# An antibody Fv against cytochrome b561

## The starting design

The starting design is an antibody Fv set against cytochrome b561 from Pseudomonadaceae, or possibly one domain of that protein.

Target sequence: MIRFHGQAATHNAGLLIGRLCRHFHHKGSIETMEDGAQVRFDFGQCRMRAVAEHLLLDCQVADEPAGQRMRFVLEDHLLRFARHETLQLEWQAAPLEDDA

Starting Fv: VH: EVQLQESGPSLVKPSQTLSLTCSVTGDSIEYDEWSWIRKFPGNKLEYMGYILDEDYPSYHPSLKSRISITRDTSKNQYYLQLNSVTTEDTATYYCARWEDGYWGQGTSVTVSS VL: DIVLTQSPATLSVTPGDSVSLSCRASQSLRYGLHWYQQKSHESPRLLIKYNTILMSGIPSRFSGSGSGTDFTLSINSVETEDFGMYFCQQHFRLTLTFGGGTKLEIK

The two are predicted to dock like this:
């Protein structure tokens, strides 16, 4: 298992989470929460949170190819859904001990 | 199962507006990305645009000045409007949820006097 | 604008042959290339998305590969139902385009 985090500075994290959940409604399992949502794909999962001026992503996948797929899918869709806002995602590895 | 079906006129005169309807069954169009794609004579495919929600259509730049994609979630339908058509708009028009591989059967539209 | 160039334009083969169809992008793509089959009088059928992911119900003789600007659809042991048009398609940011197609026909 590989775990990694993503983050982007944005005034619109909640809106972006909402658009992403609507888009993936038929493509994965969506669980909404008070501060965000969780999306489960066949290749991995991502917990998304709107915190202050940031969109936070917590991803867990089986291997590195699945990790590359997760980052690509998330970047592609979030950049499109940002519409008029310039969004820049930053990724970093994370420890496996914090099981969500 | 998800099914998409195009409907509309098969013949449109130059300078008129082409209006097509995509009727969807099996899933709600409230979710996902819903597209219009056309195939020209000679087998060239062009992605015309999509709608994610009523506030977020996106269009091919060459069509942006004359295309509109809208939806009616209560009817589970979405629509293509292409203004000021010319003979170069003669094509087979498809509605699609392309990311999941769901396409309509296509409807042939000829633009001719 | 991203341009997708498919080659060859036509590929004539005998059933049982193995073939490779090429799609070249004018700019580097990062796993955002999809492959479609379209037979006469049918709608396009999505075969592969994100370079390598085979869609459910598509025979395992189809596979995709490639990186950067060069992408390949491979068909191991072509069957008679495989003849038709093949298109690559990309979506990256707001640019959505199709290649010109490769016709796979019986020799």
């Amino acid at each position: 298992m590989i775990r990694f985090h993503g983050q982007a500075a944005t005034h619109n994290a909640g809106l972006l989470i909402g658009r992403l959940c609507r888009h993936f409604h038929h493509k994965g399992s969506i669980e909404t929460m008070e501060d965000g949502a969780q999306v489960r794909f066949d290749f991995g999962q991502c917990r998304m949170r709107a915190v202050a001026e940031h969109l936070l992503l917590d991803c867990q996948v089986a291997d590195e190819p699945a990790g590359q797929r997760m980052r690509f899918v998330l970047e592609d869709h979030l950049l499109r859904f940002a519409r008029h806002e310039t969004l820049q995602l930053e990724w970093q590895a994370a420890p496996l001990e914090d099981d969500a | 199962e998800v099914q998409l079906q195009e409907s509309g006129p098969s013949l449109v005169k130059p300078s008129q507006t082409l209006s097509l309807t995509c009727s969807v069954t099996g899933d709600s169009i409230e979710y996902d990305e819903w597209s219009w794609i056309r195939k020209f004579p000679g087998n060239k495919l062009e992605y015309m645009g999509y709608i994610l929600d009523e506030d977020y259509p996106s269009y091919h730049p060459s069509l942006k000045s004359r295309i509109s994609i809208t939806r009616d979630t209560s009817k589970n339908q979405y629509y293509l409007q292409l203004n000021s058509v010319t003979t170069e708009d003669t094509a087979t028009y498809y509605c699609a949820r392309w990311e999941d591989g769901y396409w309509g059967q296509g409807t042939s539209v000829t633009v001719s006097s | 604008d991203i341009v997708l160039t498919q080659s060859p334009a036509t590929l004539s083969v005998t059933p049982g042959d193995s073939v490779s169809l090429s799609c070249r992008a004018s700019q580097s793509l990062r796993y955002g290339l999809h492959w479609y089959q379209q037979k006469s009088h049918e709608s396009p059928r999505l075969l592969i998305k994100y370079n390598t992911i085979l869609m459910s119900g598509i025979p395992s003789r189809f596979s995709g590969s490639g990186s950067g600007t060069d992408f390949t659809l491979s068909i191991n042991s072509v069957e008679t139902e495989d003849f038709g048009m093949y298109f690559c398609q990309q979506h990256f940011r707001l640019t959505l385009t199709f290649g010109g197609g490769t016709k796979l026909e019986i020799k």

Every structure here is predicted, and each edit's effect comes from comparing modelled interfaces, with nothing measured. Binder residues carry H: for the heavy chain or L: for the light chain, while target residues have no prefix. Numbering runs sequentially along each chain.

The Fv lies across two helical stretches of the target and an adjoining loop. The heavy chain covers a basic area, where H:Asp32 pairs with Lys27, H:Glu33 with Arg80 and H:Asp53 with Arg83. H:Glu99 hydrogen bonds to His23 and His77 and also pairs with Lys27 and Arg80. On the light chain, L:Tyr50 rests against Phe72 and Val73, L:Arg30 forms a salt bridge with Glu75, and L:His91 hydrogen bonds to Asp76.

Each round makes one edit to the parent sequence, meaning the best design up to that point, and is compared with it.

## CDR-L1

Round 1 changes L:tyrosine 31 to glutamate and is expected to make little difference. The tyrosine only grazes Phe72, as does the glutamate. Elsewhere H:Leu52 comes against Arg19, while L:His91 loses its hydrogen bond to Asp76. The ring seems to contribute little in this pose, and the parent sequence stays as it is.

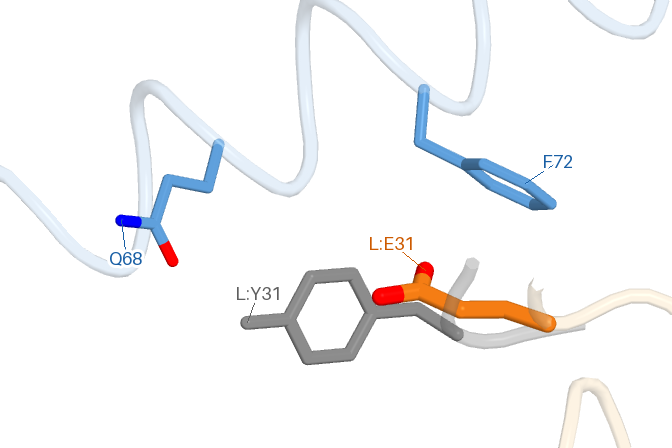
L:Tyrosine 31 to glutamate near Gln68 and Phe72, with the old side chain in gray, the new one in orange and target residues in blue. Dashes in these pictures mark polar contacts in a single prediction; the description keeps to bonds found in a majority of the models.

In round 2, changing L:tyrosine 31 to arginine is expected to hurt. The model cannot place this variant with confidence, so there are no reliable new contacts to explain the result. The position apparently tolerates an acid better than a long, basic side chain. Tyrosine remains.

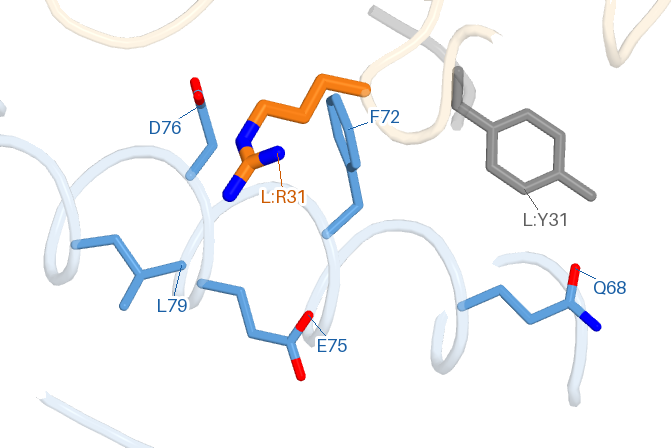
L:Tyrosine 31 to arginine, with the variant laid onto the parent's pose beside Gln68, Phe72, Glu75, Asp76 and Leu79.

## CDR-H2 and CDR-H3

Round 3 takes H:aspartate 53 to glutamate in CDR-H2, with no clear change expected. The aspartate forms a salt bridge with Arg83, whereas the longer glutamate merely brushes Arg22, His23 and Arg83. Since the bridge goes at no evident cost, it is probably not a major anchor. The edit is not kept.

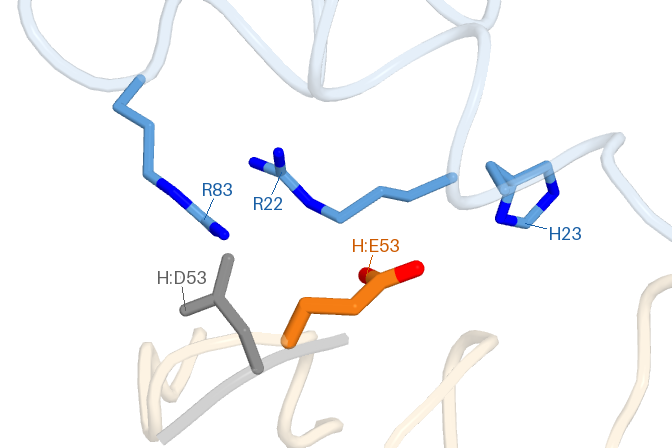
H:Aspartate 53 to glutamate, shown with Arg22, His23 and Arg83.

Round 4 edits the neighboring H:leucine 52 to glutamine, which is expected to help. Leucine leans on Phe81, and glutamine exchanges that nonpolar contact for a hydrogen bond to Arg83. L:Leu94 also settles against Arg80, although H:Asp27 leaves His26 and H:Asp100 loses its salt bridge with Lys27. An amide that can accept a hydrogen bond from arginine plausibly suits this polar spot better than a hydrocarbon. The variant becomes the parent sequence.

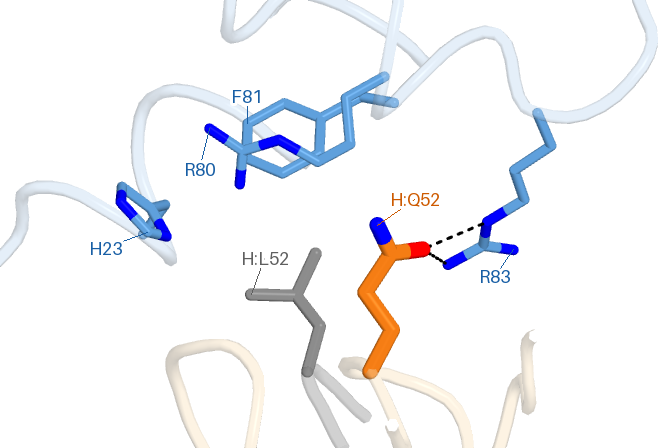
H:Leucine 52 to glutamine among His23, Arg80, Phe81 and Arg83.

Changing H:glutamate 99 to leucine in CDR-H3, in round 5, is expected to hurt. The glutamate hydrogen bonds to His23 and His77 and forms salt bridges with Lys27 and Arg80, despite lying near the like-charged Asp76. Leucine can do none of this and finds no stable contact with the target. L:Tyr31 shifts from Asp76 to a hydrogen bond with Gln68, and L:Leu94 comes off Arg80. Losing the polar network is the likely cost, and glutamate stays.

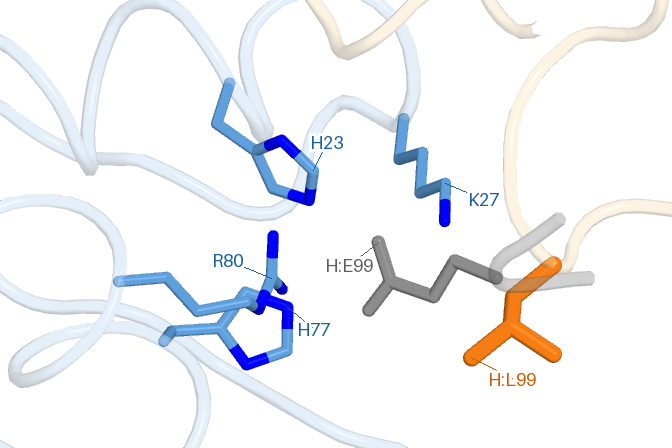
H:Glutamate 99 to leucine, shown with His23, Lys27, His77 and Arg80.

Round 6 changes H:aspartate 53 to glutamine in CDR-H2, and this is expected to help. In the current parent sequence, the aspartate pairs with Arg22 and makes a backbone hydrogen bond with Arg83. Glutamine keeps the latter, hydrogen bonds to Arg22 and to the backbone of Arg19, and lies along both residues. H:Gln52 gains a hydrogen bond to the Arg80 backbone, while H:Glu99 gives up its salt bridge with Arg80.

Glutamate has similar reach but brought no gain in round 3, albeit in an earlier parent. This suggests that the advantage lies in the amide, which can donate hydrogen bonds as well as accept them. H:Gln53 is carried forward.

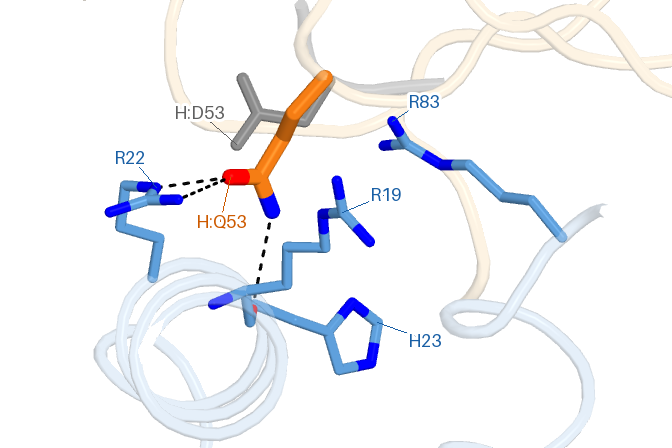
H:Aspartate 53 to glutamine beside Arg19, Arg22, His23 and Arg83.

In round 7, H:arginine 97 to lysine in CDR-H3 is expected to hurt. Arginine lies against His26 and hydrogen bonds to it, but lysine hardly reaches it. H:Tyr31 gains contact with His25 and H:Glu99 recovers its bridge to Arg80, while H:Gln52 loses its bond to the Arg80 backbone. The charge is unchanged, so the longer reach and flat guanidinium group of arginine probably matter. Arginine is retained.

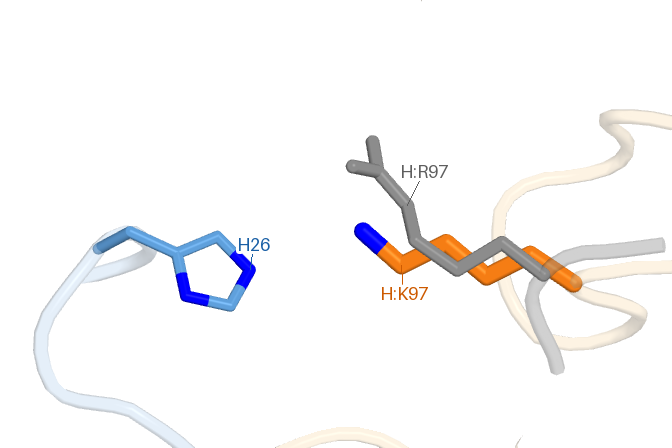
H:Arginine 97 to lysine next to His26, with the old binder laid onto the new pose.

Round 8 changes H:glutamate 54 to isoleucine in CDR-H2 and is expected to hurt badly. The glutamate forms salt bridges with Arg19, Arg22 and Arg83, and with isoleucine the model finds no reliable placement for the Fv. A reasonable inference is that this arginine cluster needs a countercharge, which a branched hydrocarbon cannot supply. The edit is dropped.

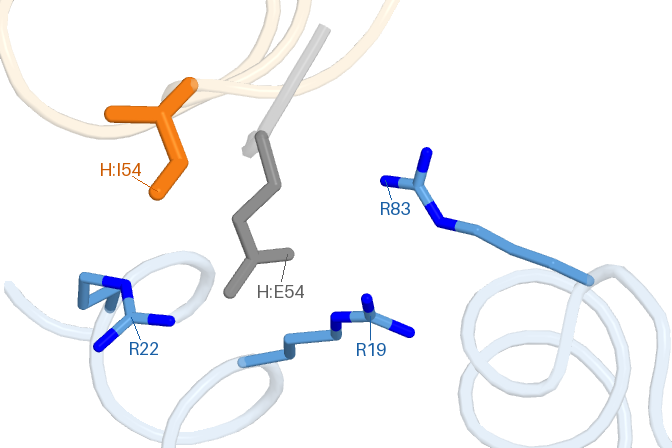
H:Glutamate 54 to isoleucine, shown with Arg19, Arg22 and Arg83.

A large setback is expected from round 9, in which H:glutamate 99 to arginine is expected to hurt the CDR-H3 interface. Both side chains touch and hydrogen bond to His23 and His77, and the variant adds contact between H:Tyr31 and His25. However, where glutamate has the like-charged Asp76 nearby, arginine puts a positive charge close to Lys27. Together with the leucine result, this suggests that the site prefers an acid and that hydrogen bonds alone are not enough. Glutamate stays again.

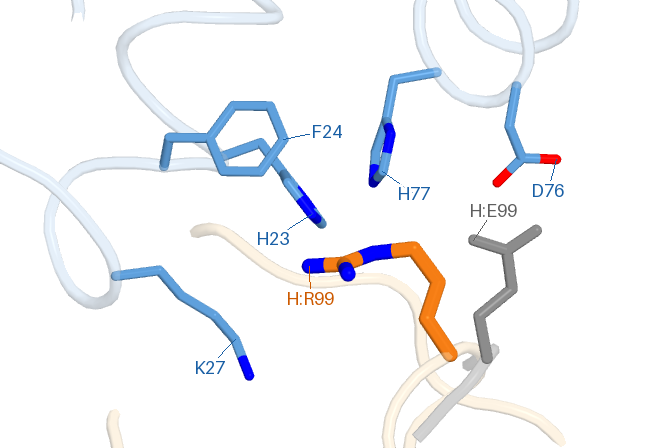
H:Glutamate 99 to arginine among His23, Phe24, Lys27, Asp76 and His77, with the old binder laid onto the new pose.

Round 10, H:tyrosine 56 to leucine in CDR-H2, is expected to hurt a great deal. Tyrosine covers both Arg83 and His84 in the target's loop, whereas leucine reaches only Arg83. H:Gln52 also loses its bond to the Arg80 backbone. A broad aromatic ring probably fits these flat side chains better than a smaller aliphatic group, and the parent sequence keeps its tyrosine.

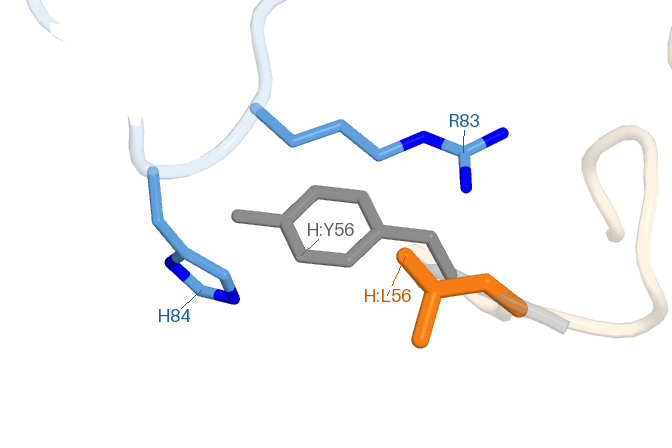
H:Tyrosine 56 to leucine against Arg83 and His84.

## CDR-H1 and CDR-L3

In round 11, changing H:glutamate 33 to phenylalanine in CDR-H1 is expected to help. By now the glutamate no longer shows its original salt bridge with Arg80, but hydrogen bonds to His23 and touches His23 and Phe81. Phenylalanine gives up the hydrogen bond and nestles among His23, Arg80 and Phe81, while H:Tyr50 gains a hydrogen bond to Arg80. This pocket of rings and an arginine appears to reward aromatic packing over charge. H:Phe33 joins the parent sequence.

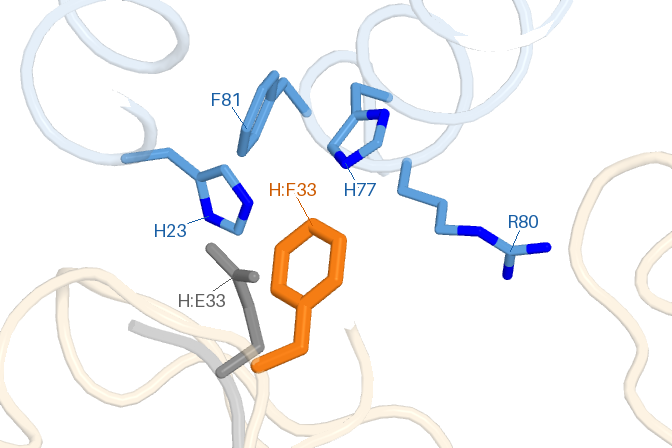
H:Glutamate 33 to phenylalanine among His23, His77, Arg80 and Phe81, with the old binder laid onto the new pose.

Round 12 takes the new H:phenylalanine 33 to tyrosine and is expected to hurt. Tyrosine keeps the same neighbors and adds His77, and L:Thr52 gains a hydrogen bond to Arg69, so the contacts do not account for the decline. One possibility is that the hydroxyl crowds the pocket or is buried without a partner. Phenylalanine remains.

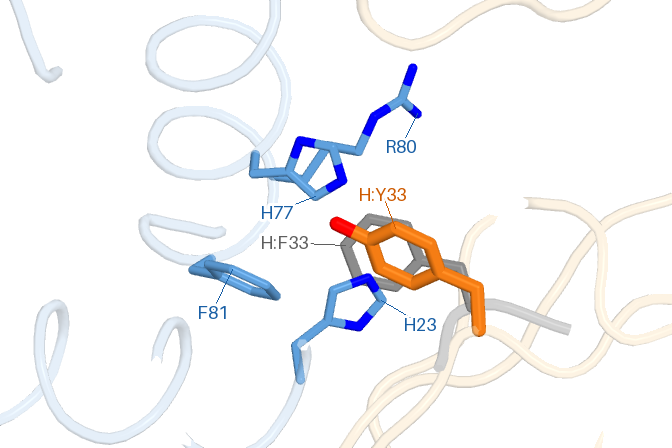
H:Phenylalanine 33 to tyrosine, shown with His23, His77, Arg80 and Phe81.

Round 13 edits H:tyrosine 31 to lysine, also in CDR-H1, and is expected to hurt severely. Tyrosine rests on Arg22 and makes a backbone hydrogen bond with His23, and lysine keeps only the Arg22 contact. H:Gln53 picks up packing against Arg22, and H:Trp98 gains contact with His23 and a backbone hydrogen bond with Lys27, but these do not compensate. The lost ring and bond are likely causes, perhaps compounded by a positive charge beside an arginine. The edit is discarded.

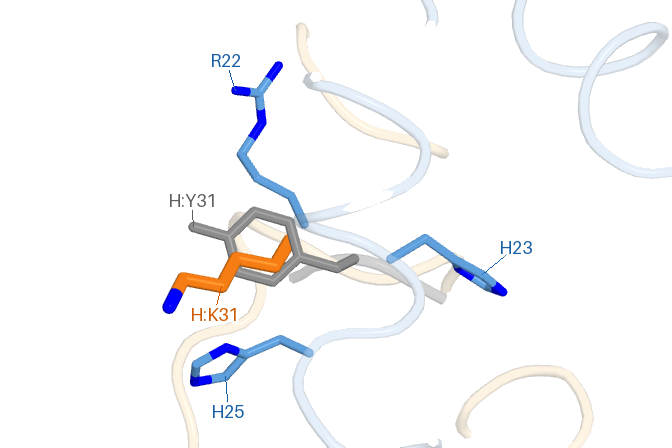
H:Tyrosine 31 to lysine near Arg22, His23 and His25.

Changing L:arginine 93 to leucine in CDR-L3, in round 14, is expected to hurt. Either residue makes a backbone hydrogen bond with Arg80, so the direct contacts offer no explanation. Elsewhere H:Trp98 comes away from His77 and L:Thr52 bonds to Arg69, which hints at an indirect effect on how the Fv sits. Arginine stays.

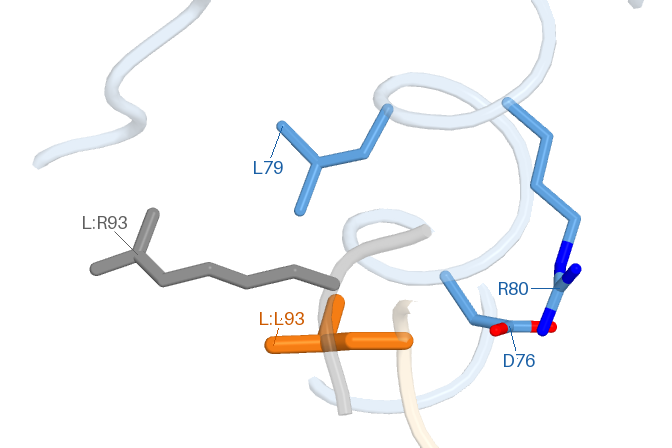
L:Arginine 93 to leucine, shown with Asp76, Leu79 and Arg80.

Round 15 changes H:tyrosine 31 to methionine in CDR-H1, an edit that is expected to hurt sharply. Methionine touches Arg22 and His25 but, like lysine, lacks the backbone hydrogen bond with His23. Because it is neutral, charge repulsion cannot explain both results. More likely, the tyrosine ring seats the loop against the helix in a way that neither flexible side chain can. Tyrosine is kept.

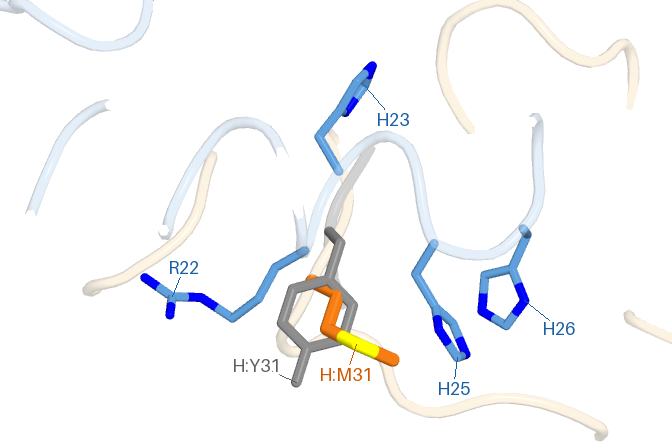
H:Tyrosine 31 to methionine beside Arg22, His23, His25 and His26.

## The resulting complex

The best design is the one from round 11, which combines H:leucine 52 to glutamine, H:aspartate 53 to glutamine and H:glutamate 33 to phenylalanine with an unchanged light chain. It is predicted to be far better than the start, and its interface is modelled with confidence.

Final Fv: VH: EVQLQESGPSLVKPSQTLSLTCSVTGDSIEYDFWSWIRKFPGNKLEYMGYIQQEDYPSYHPSLKSRISITRDTSKNQYYLQLNSVTTEDTATYYCARWEDGYWGQGTSVTVSS VL: DIVLTQSPATLSVTPGDSVSLSCRASQSLRYGLHWYQQKSHESPRLLIKYNTILMSGIPSRFSGSGSGTDFTLSINSVETEDFGMYFCQQHFRLTLTFGGGTKLEIK

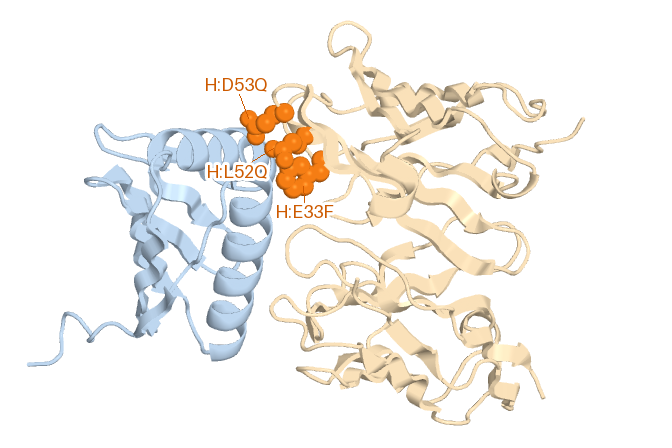
The whole final complex, with the target in pale blue, the binder in pale orange and the side chains that differ from the start as orange spheres.

## What the predictions favor

The predictions favor acids at particular sites on this basic surface: H:Glu54 within the cluster of Arg19, Arg22 and Arg83, and H:Glu99 by His23 and His77. Next to the arginine cluster, they prefer neutral amides at H:52 and H:53, which bond to both the side chains and the backbone of the target.

Aromatic rings are favored at H:Tyr31 against Arg22, at H:Tyr56 over Arg83 and His84, and at H:Phe33 among His23, Arg80 and Phe81. Arginine is worth keeping at H:97 and L:93, although its role at L:93 is unclear. The light chain completes the modelled interface with L:Arg30 at Glu75, L:Tyr50 on Phe72 and Val73, and L:His91 at Asp76, though none of these was varied.

The predictions argue against aliphatic replacements for the acids at H:54 and H:99, nonaromatic side chains at H:31 and H:56, arginine at H:99 or L:31, and an added hydroxyl on the ring at H:33.